Engineer: The target is a bacterial Hpt domain-containing protein: MSPEYALPGPEMPVIDESRLMAEFGGDREILAELRDLFLDHAPPLFESIRQAIADREIDVIARDGHSLKGACATYGAPRLAMICKVVELAAKAGDWATIDQHQDQFVQEYEKVFEAIGNLSVT

The starting binder has 73 residues: HMTLLEQSEQQLRELQANPKKNAETARKVEMVINIAEMMIHAFKKAGEENSEDGKRAAALLKESEELLAYVRQ

Predicted structure:
């Protein structure tokens, strides 16, 4: 029996600004610091996970999937956070079928986050 | 204006002062942990892990992890 995985529905936003606003009182400088930390932190994790999938390094997938999930949850990238959770849990379960099935979606959701951040523009 | 590090330290102190063992508190502590991890990574990349702020971020992570363990008992 395959594990049941929660996937993001079409209504879930790529970026959830309301969460950032609630947590930091709308302080634009704090939000910009957090965005800069995320933009610096997430790309090496994403590339590490992609490489680990290709290299079949399941422990790296679990470790870095967990880290990217946490960064996404904190910044407010809920769709990518859910996909990272799927990949992390599948890795911990040894479930390569699920990892392989969702790796394209993982890439697509990552790209959507960076496109959305670029469209928001910091000025 | 407080920096992200200063705000995260203040939030931890508030959570430590009245720690409830519930999912909402665990979520807030996890947020502080994730912020601390991102800051530590940034300080290491800049060669500043042993700076005053780098040490503060490391302490923030350690104390937040201890609080998370307490909240989840």
């Amino acid at each position: 029996m395959s594990p049941e995985y929660a996937l993001p529905g079409p209504e879930m936003p790529v970026i959830d600004e309301s969460r950032l606003m609630a947590e930091f009182g709308g302080d634009r400088e704090i939000l910009a610091e957090l965005r800069d930390l995320f933009l610096d932190h997430a790309p090496p994790l994403f590339e590490s996970i992609r490489q680990a999938i290709a290299d079949r390094e399941i422990d790296v997938i679990a470790r870095d999937g967990h880290s990217l999930k946490g960064a996404c949850a904190t910044y407010g990238a809920p769709r990518l956070a859910m996909i990272c959770k799927v990949v992390e849990l599948a890795a911990k379960a040894g479930d390569w079928a699920t990892i392989d099935q969702h790796q394209d979606q993982f890439v697509q959701e990552y790209e959507k986050v960076f496109e959305a951040i670029g469209n928001l523009s910091v000025t | 204006h407080m920096t992200l590090l200063e705000q995260s330290e203040q939030q931890l102190r508030e959570l430590q002062a009245n720690p409830k063992k519930n999912a909402e508190t665990a979520r807030k502590v996890e947020m502080v942990i994730n912020i601390a991890e991102m800051m530590i990574h940034a300080f290491k990349k800049a060669g500043e892990e042993n700076s005053e702020d780098g040490k503060r971020a490391a302490a923030l992570l350690k104390e937040s992890e201890e609080l998370l363990a307490y909240v989840r008992q």

Where do they meet?

Analyst: On a helical face of the target. In the binder's first helix, L4 nestles among target F24, I30, E33 and L34. In its second, N34, I35, M38 and M39 cover a patch that includes target F24, L37, G70, A71 and T74, while binder H41 hydrogen-bonds to the target's own H41. Every structure and binding outcome here is a computational prediction, not an assay result.

Engineer: Take that binder as the parent, our best design so far. Any binding penalty from L4->A/I35->V/M39->E?

Analyst: Yes, a large predicted penalty. Alanine at 4 no longer reaches target F24 and I30, and valine at 35 trades target F24 and T74 for L34. Binder E39 puts a charge against target L37, where methionine lay. Thinner hydrophobic packing is the probable cause, though no single swap can be blamed.

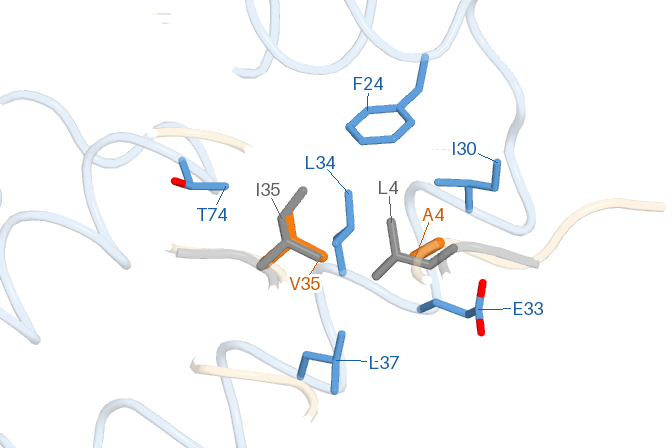
Binder L4->A/I35->V near target F24, I30, L34 and T74, with old side chains gray, new ones orange and target residues blue. Here and below, any dashes link polar atoms that lie close in one sampled model; a bond that most other predictions lack is treated as absent in the text.

Engineer: Claim: the N34->V/I35->W/M38->L variant binds better than the parent. Agree or disagree?

Analyst: Disagree; it's predicted to bind far worse, with no reliable placement. Valine cannot replace binder N34's hydrogen bonds to target T74 and the G70 backbone. Tryptophan may crowd target F24, and branched leucine may fit poorly where flexible methionine lies among target L37, H41, A71 and T74.

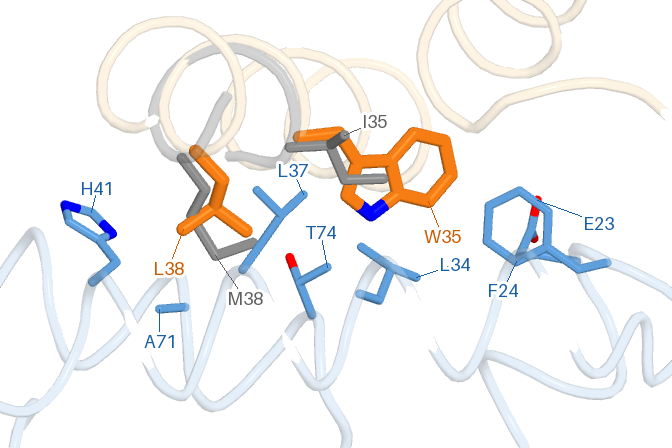
Binder I35->W/M38->L with target F24, L37, H41, A71 and T74.

Engineer: What is the net effect of N34->D/E37->K/A42->S?

Analyst: A large loss in computed binding, and a different pose. Binder residue 34 leaves target G70 and T74 for L37 and H41. Residue 42 moves from the edge of target L37 to F24 and I30, while residue 37 loses its faint contact with target H41. Aspartate lacks asparagine's hydrogen-bond donor, which may help set the original alignment.

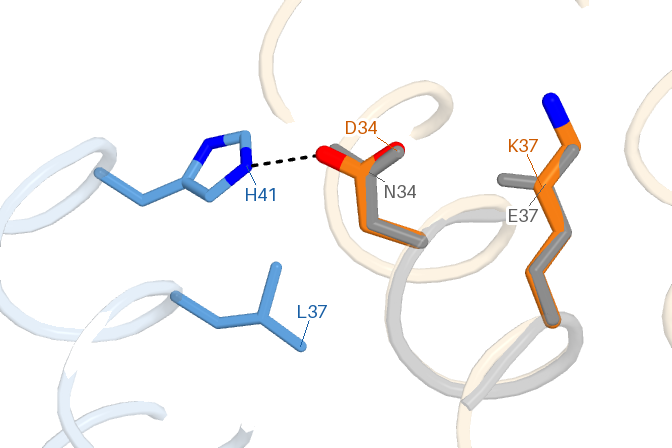
Binder N34->D/E37->K with target L37 and H41, the parent overlaid on the variant's pose.

Engineer: Would you keep Q7->R/N34->Y/I35->V or drop it?

Analyst: Drop it; predicted binding suffers. Binder R7 retains glutamine's contact with target I30, adding F24 and a hydrogen bond to the E23 backbone. But tyrosine rests on target G70 without asparagine's hydrogen bonds, and valine again gives up target F24 and T74. Those losses seem to outweigh the additions.

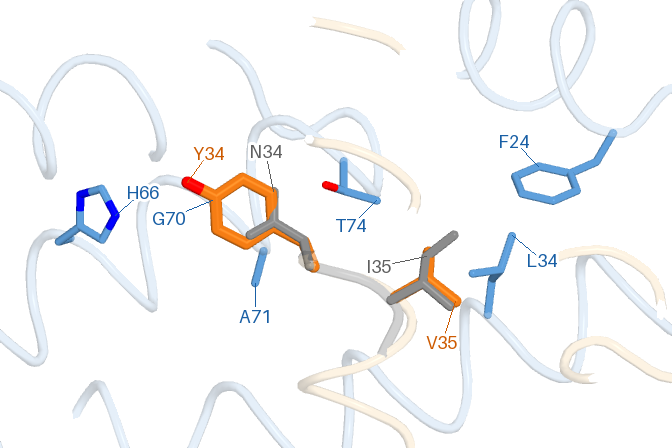
Binder N34->Y/I35->V with target F24, L34, G70 and T74.

Engineer: What's the likely effect of H1->R/L4->H/K45->R?

Analyst: A large predicted loss, with no trustworthy pose. In the parent, binder H1 hydrogen-bonds to target D27 and E29, and binder K45 only grazes target D40. Arginine might seem suited to those acids, but polar histidine is probably a poor substitute in leucine's greasy seat.

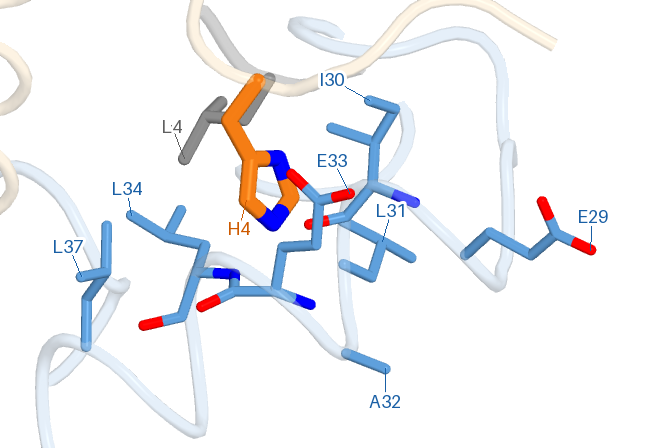
Binder L4->H overlaid on the parent's pose, with target I30, E33 and L34.

Engineer: Would the binder bind better or worse after M31->E/M38->R/K45->L?

Analyst: Far worse, by prediction, and its placement is uncertain. Judging from the parent, glutamate at 31 would face the like charge of target E23, and arginine at 38 would push a charge into methionine's niche by target L37 and A71. Either could be costly.

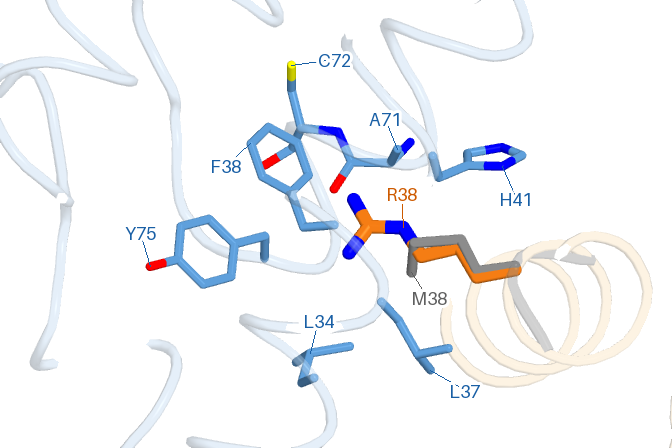
Binder M38->R overlaid on the parent's pose, with target L37, F38, H41 and A71.

Engineer: Any binding penalty from E14->Q/V32->N/H41->F?

Analyst: None; it's a predicted bonus, and this variant becomes the parent. Phenylalanine gives up the hydrogen bond to target H41 but spreads across target D40, H41 and P44, a surface that may suit a broader, nonpolar ring. Binder Q7 slips off target I30. Positions 14 and 32 make no lasting target contact before or after, yet could contribute indirectly.

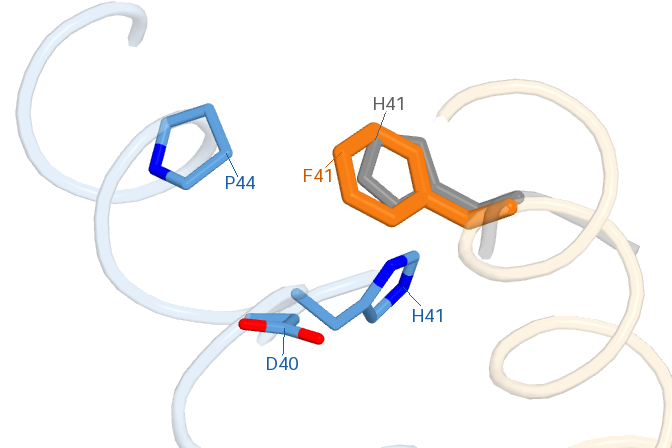
Binder H41->F with target D40, H41 and P44.

Engineer: Claim: L4->S/E37->D/F41->Q improves on this new parent. Agree or disagree?

Analyst: Disagree; modelled binding is far worse, and the pose shifts. Serine keeps a hydrogen bond to target E33 but exchanges leucine's packing against target I30, E33 and L34 for L37. Residue 41 moves to target L45 and R63, and binder D37 hydrogen-bonds to target S67. The new polar contacts apparently cannot replace the hydrophobic ones.

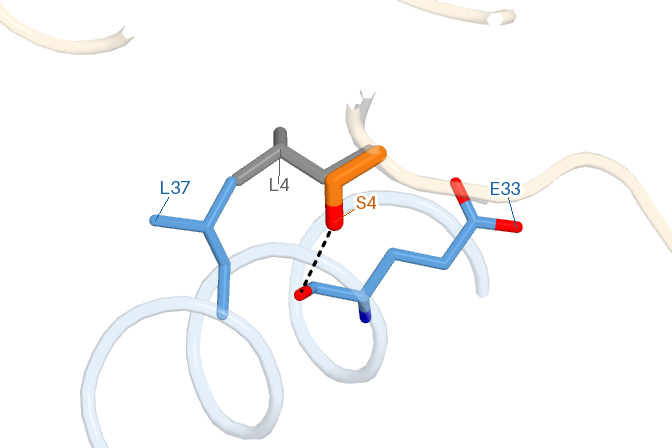
Binder L4->S with target E33 and L37, the parent overlaid on the variant's pose.

Engineer: What is the net effect of altering the parent with L4->Q/E37->D/M39->R?

Analyst: A large net loss in predicted binding. Glutamine still meets target I30, E33 and L34, residue 37 stays marginal, and binder R39 keeps target L37 while adding a salt bridge to E33. Contacts alone don't explain the drop; burying polar groups against the target's leucines might.

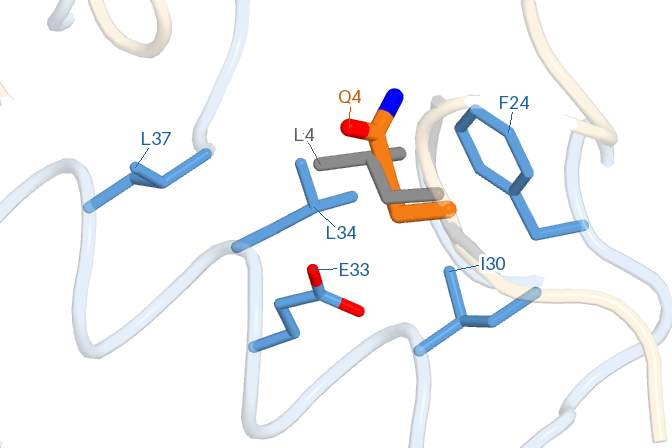
Binder L4->Q with target F24, I30, E33 and L34.

Engineer: Keep or drop E6->D/K28->L/M31->R?

Analyst: Keep it; predicted binding improves, and all three swaps pass into the parent. Methionine at 31 simply leans on target E23, whereas arginine forms a salt bridge with it and lies against target F24. A long side chain with a positive tip plausibly suits that pair. Binder Q7 also regains target I30. Positions 6 and 28 have no stable target contact, though their share can't be separated out.

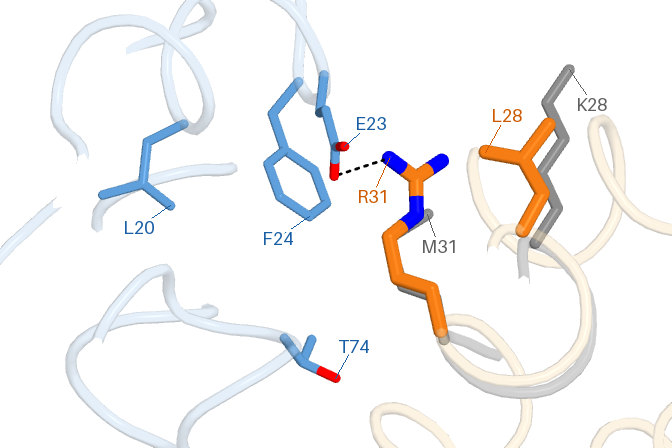
Binder K28->L/M31->R with target L20, E23, F24 and T74.

Engineer: What's the likely effect of Q7->F/N22->D/F41->H?

Analyst: Likely no real change in computed binding, so the parent stays. Histidine at 41 retains target H41 but loses D40 and P44, while phenylalanine at 7 touches target F24 as well as I30. Binder residue 22 sits in a loop with no lasting target contact. The changes may cancel, or each may matter little.

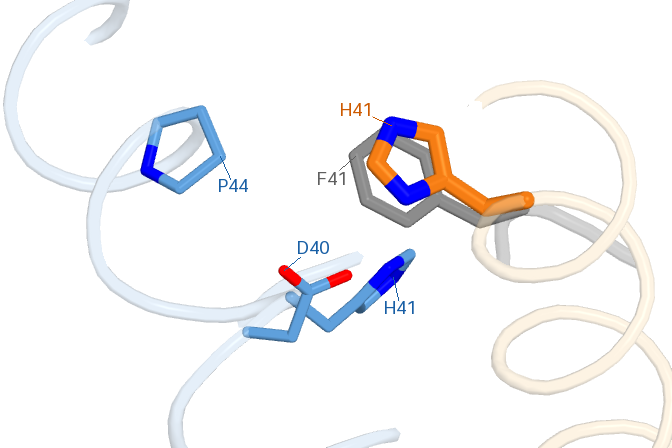
Binder F41->H with target D40, H41 and P44.

Engineer: Better or worse after L4->R/R27->K/K45->R?

Analyst: Far worse in the prediction, with no dependable pose. The parent's R27 and K45 form salt bridges with target E23 and D40 respectively, and both swaps preserve the charge. That makes arginine at 4, in leucine's place among target F24, I30 and L34, the likelier culprit.

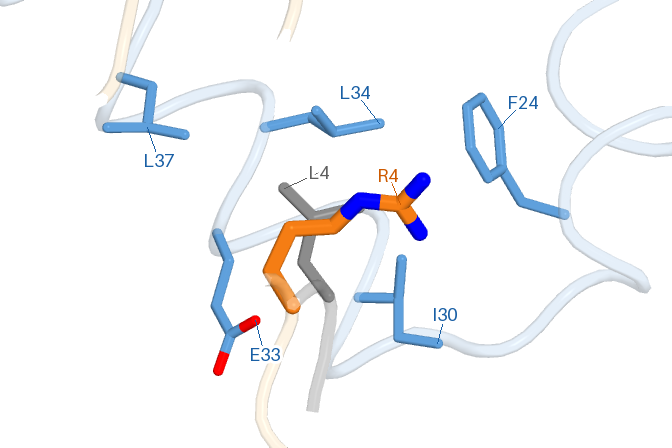
Binder L4->R with target F24, I30, E33 and L34.

Engineer: Any binding penalty from T3->F/Q7->M/F41->N?

Analyst: Yes, a heavy one is predicted. In the parent, T3 skims target I30 and E33, and binder Q7 rests against that same I30. Small, polar asparagine may fail to cover target D40, H41 and P44 as phenylalanine does, but no credible pose emerges, so the cause stays open.

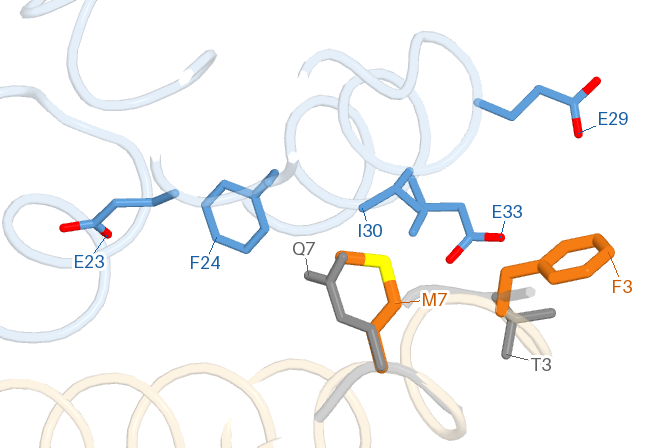
Binder T3->F/Q7->M overlaid on the parent's pose, with target F24, I30 and E33.

Engineer: Claim: Q7->W/M38->H/F41->L binds better than the parent. Agree or disagree?

Analyst: Disagree; it's expected to bind far worse. Tryptophan adds target F24 to I30, but leucine at 41 keeps only target H41. Histidine at 38 loses target T74 while gaining hydrogen bonds with target Y75 and, through backbone, H41. Binder L4 and M39 also lose target F24 and L37 respectively. A rigid polar ring replacing methionine may disturb the surrounding fit.

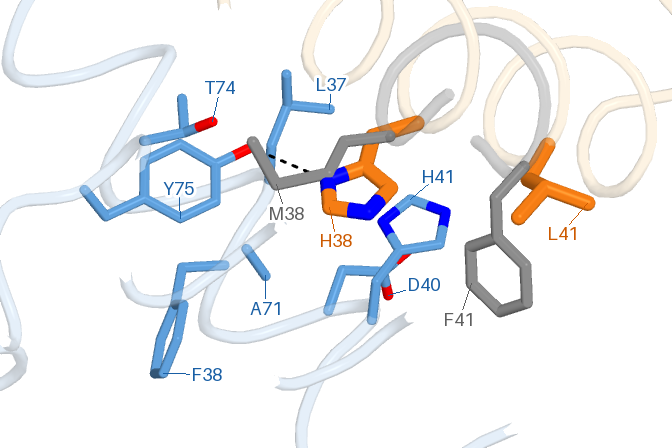
Binder M38->H/F41->L with target L37, H41, A71, T74 and Y75.

Engineer: What is the net effect of Q7->F/R31->Q/A69->E?

Analyst: Essentially none on predicted binding, and the parent stands. Glutamine replaces arginine's salt bridge with hydrogen bonds to target R19 and E23. It lets go of target F24, which binder F7 picks up, perhaps compensating. Binder K45 loses its bridge to target D40, and position 69, in the third helix, makes no persistent target contact.

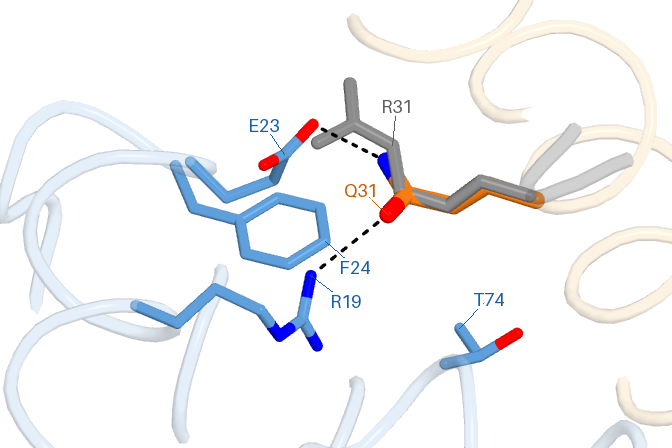
Binder R31->Q with target R19, E23 and F24.

Engineer: Would you keep or drop H1->F/M2->R/L4->Q?

Analyst: Drop it; modelled binding suffers badly. Binder residue 1 goes from brushing target E29 to lying against E33, D36 and L37, while residue 2 stays peripheral. Glutamine at 4 holds target I30 and E33 but loses F24 and L34. Extra contact from the terminal loop seemingly can't make up for that.

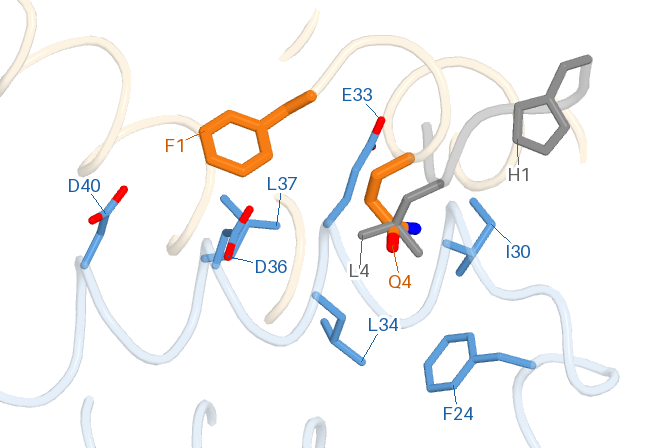
Binder H1->F/L4->Q with target F24, E33, L34, D36 and L37.

Engineer: What's the likely effect of L4->H/Q7->R/R27->A?

Analyst: A large loss in expected binding. Histidine adds a hydrogen bond to target E33, and binder R7 reaches target F24 and the E23 backbone. But alanine removes a salt bridge to target E23, and binder positions 4, 31 and 35 all lose target F24. Loosened packing around that ring plausibly contributes.

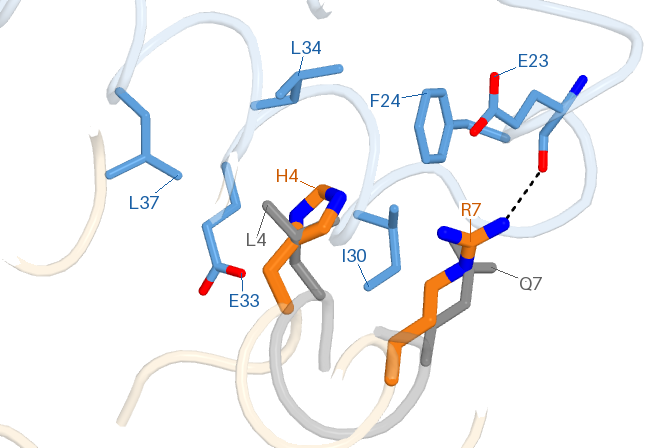
Binder L4->H/Q7->R with target E23, F24, I30, E33 and L34.

Engineer: Which design comes out best?

Analyst: The one carrying E6->D/E14->Q/K28->L/M31->R/V32->N/H41->F. It is predicted to bind better than the start, with a confidently modelled interface: HMTLLDQSEQQLRQLQANPKKNAETARLVERNINIAEMMIFAFKKAGEENSEDGKRAAALLKESEELLAYVRQ

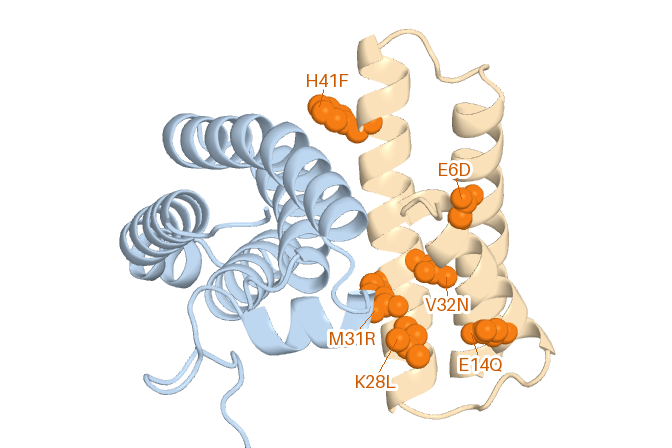
The whole final complex, with the target pale blue, the binder pale orange and side chains that differ from the start as orange spheres.

Engineer: So what does this target want from a binder?

Analyst: The predictions favor a hydrophobic center: leucine at 4 against target F24, I30 and L34, isoleucine at 35 against target F24 and T74, and flexible methionines at 38 and 39 around target L37. Beside them, asparagine at 34 supplies an amide that hydrogen-bonds to target T74 and the G70 backbone.

At the rim, they favor long, positive or hydrogen-bonding side chains facing the acids. Binder R27 and R31 pair with target E23, and binder K45 with target D40, although a variant with glutamine at 31 fares about equally. Position 41 seems to want a ring against target H41, with phenylalanine covering more surface than histidine.

They disfavor small, polar or charged residues at 4, resizing 35, replacing 34 or 38, and putting a charge at 39. Because the swaps come in groups, each preference is an inference, but new hydrogen bonds and salt bridges repeatedly fail to rescue predicted binding when the hydrophobic center is disturbed.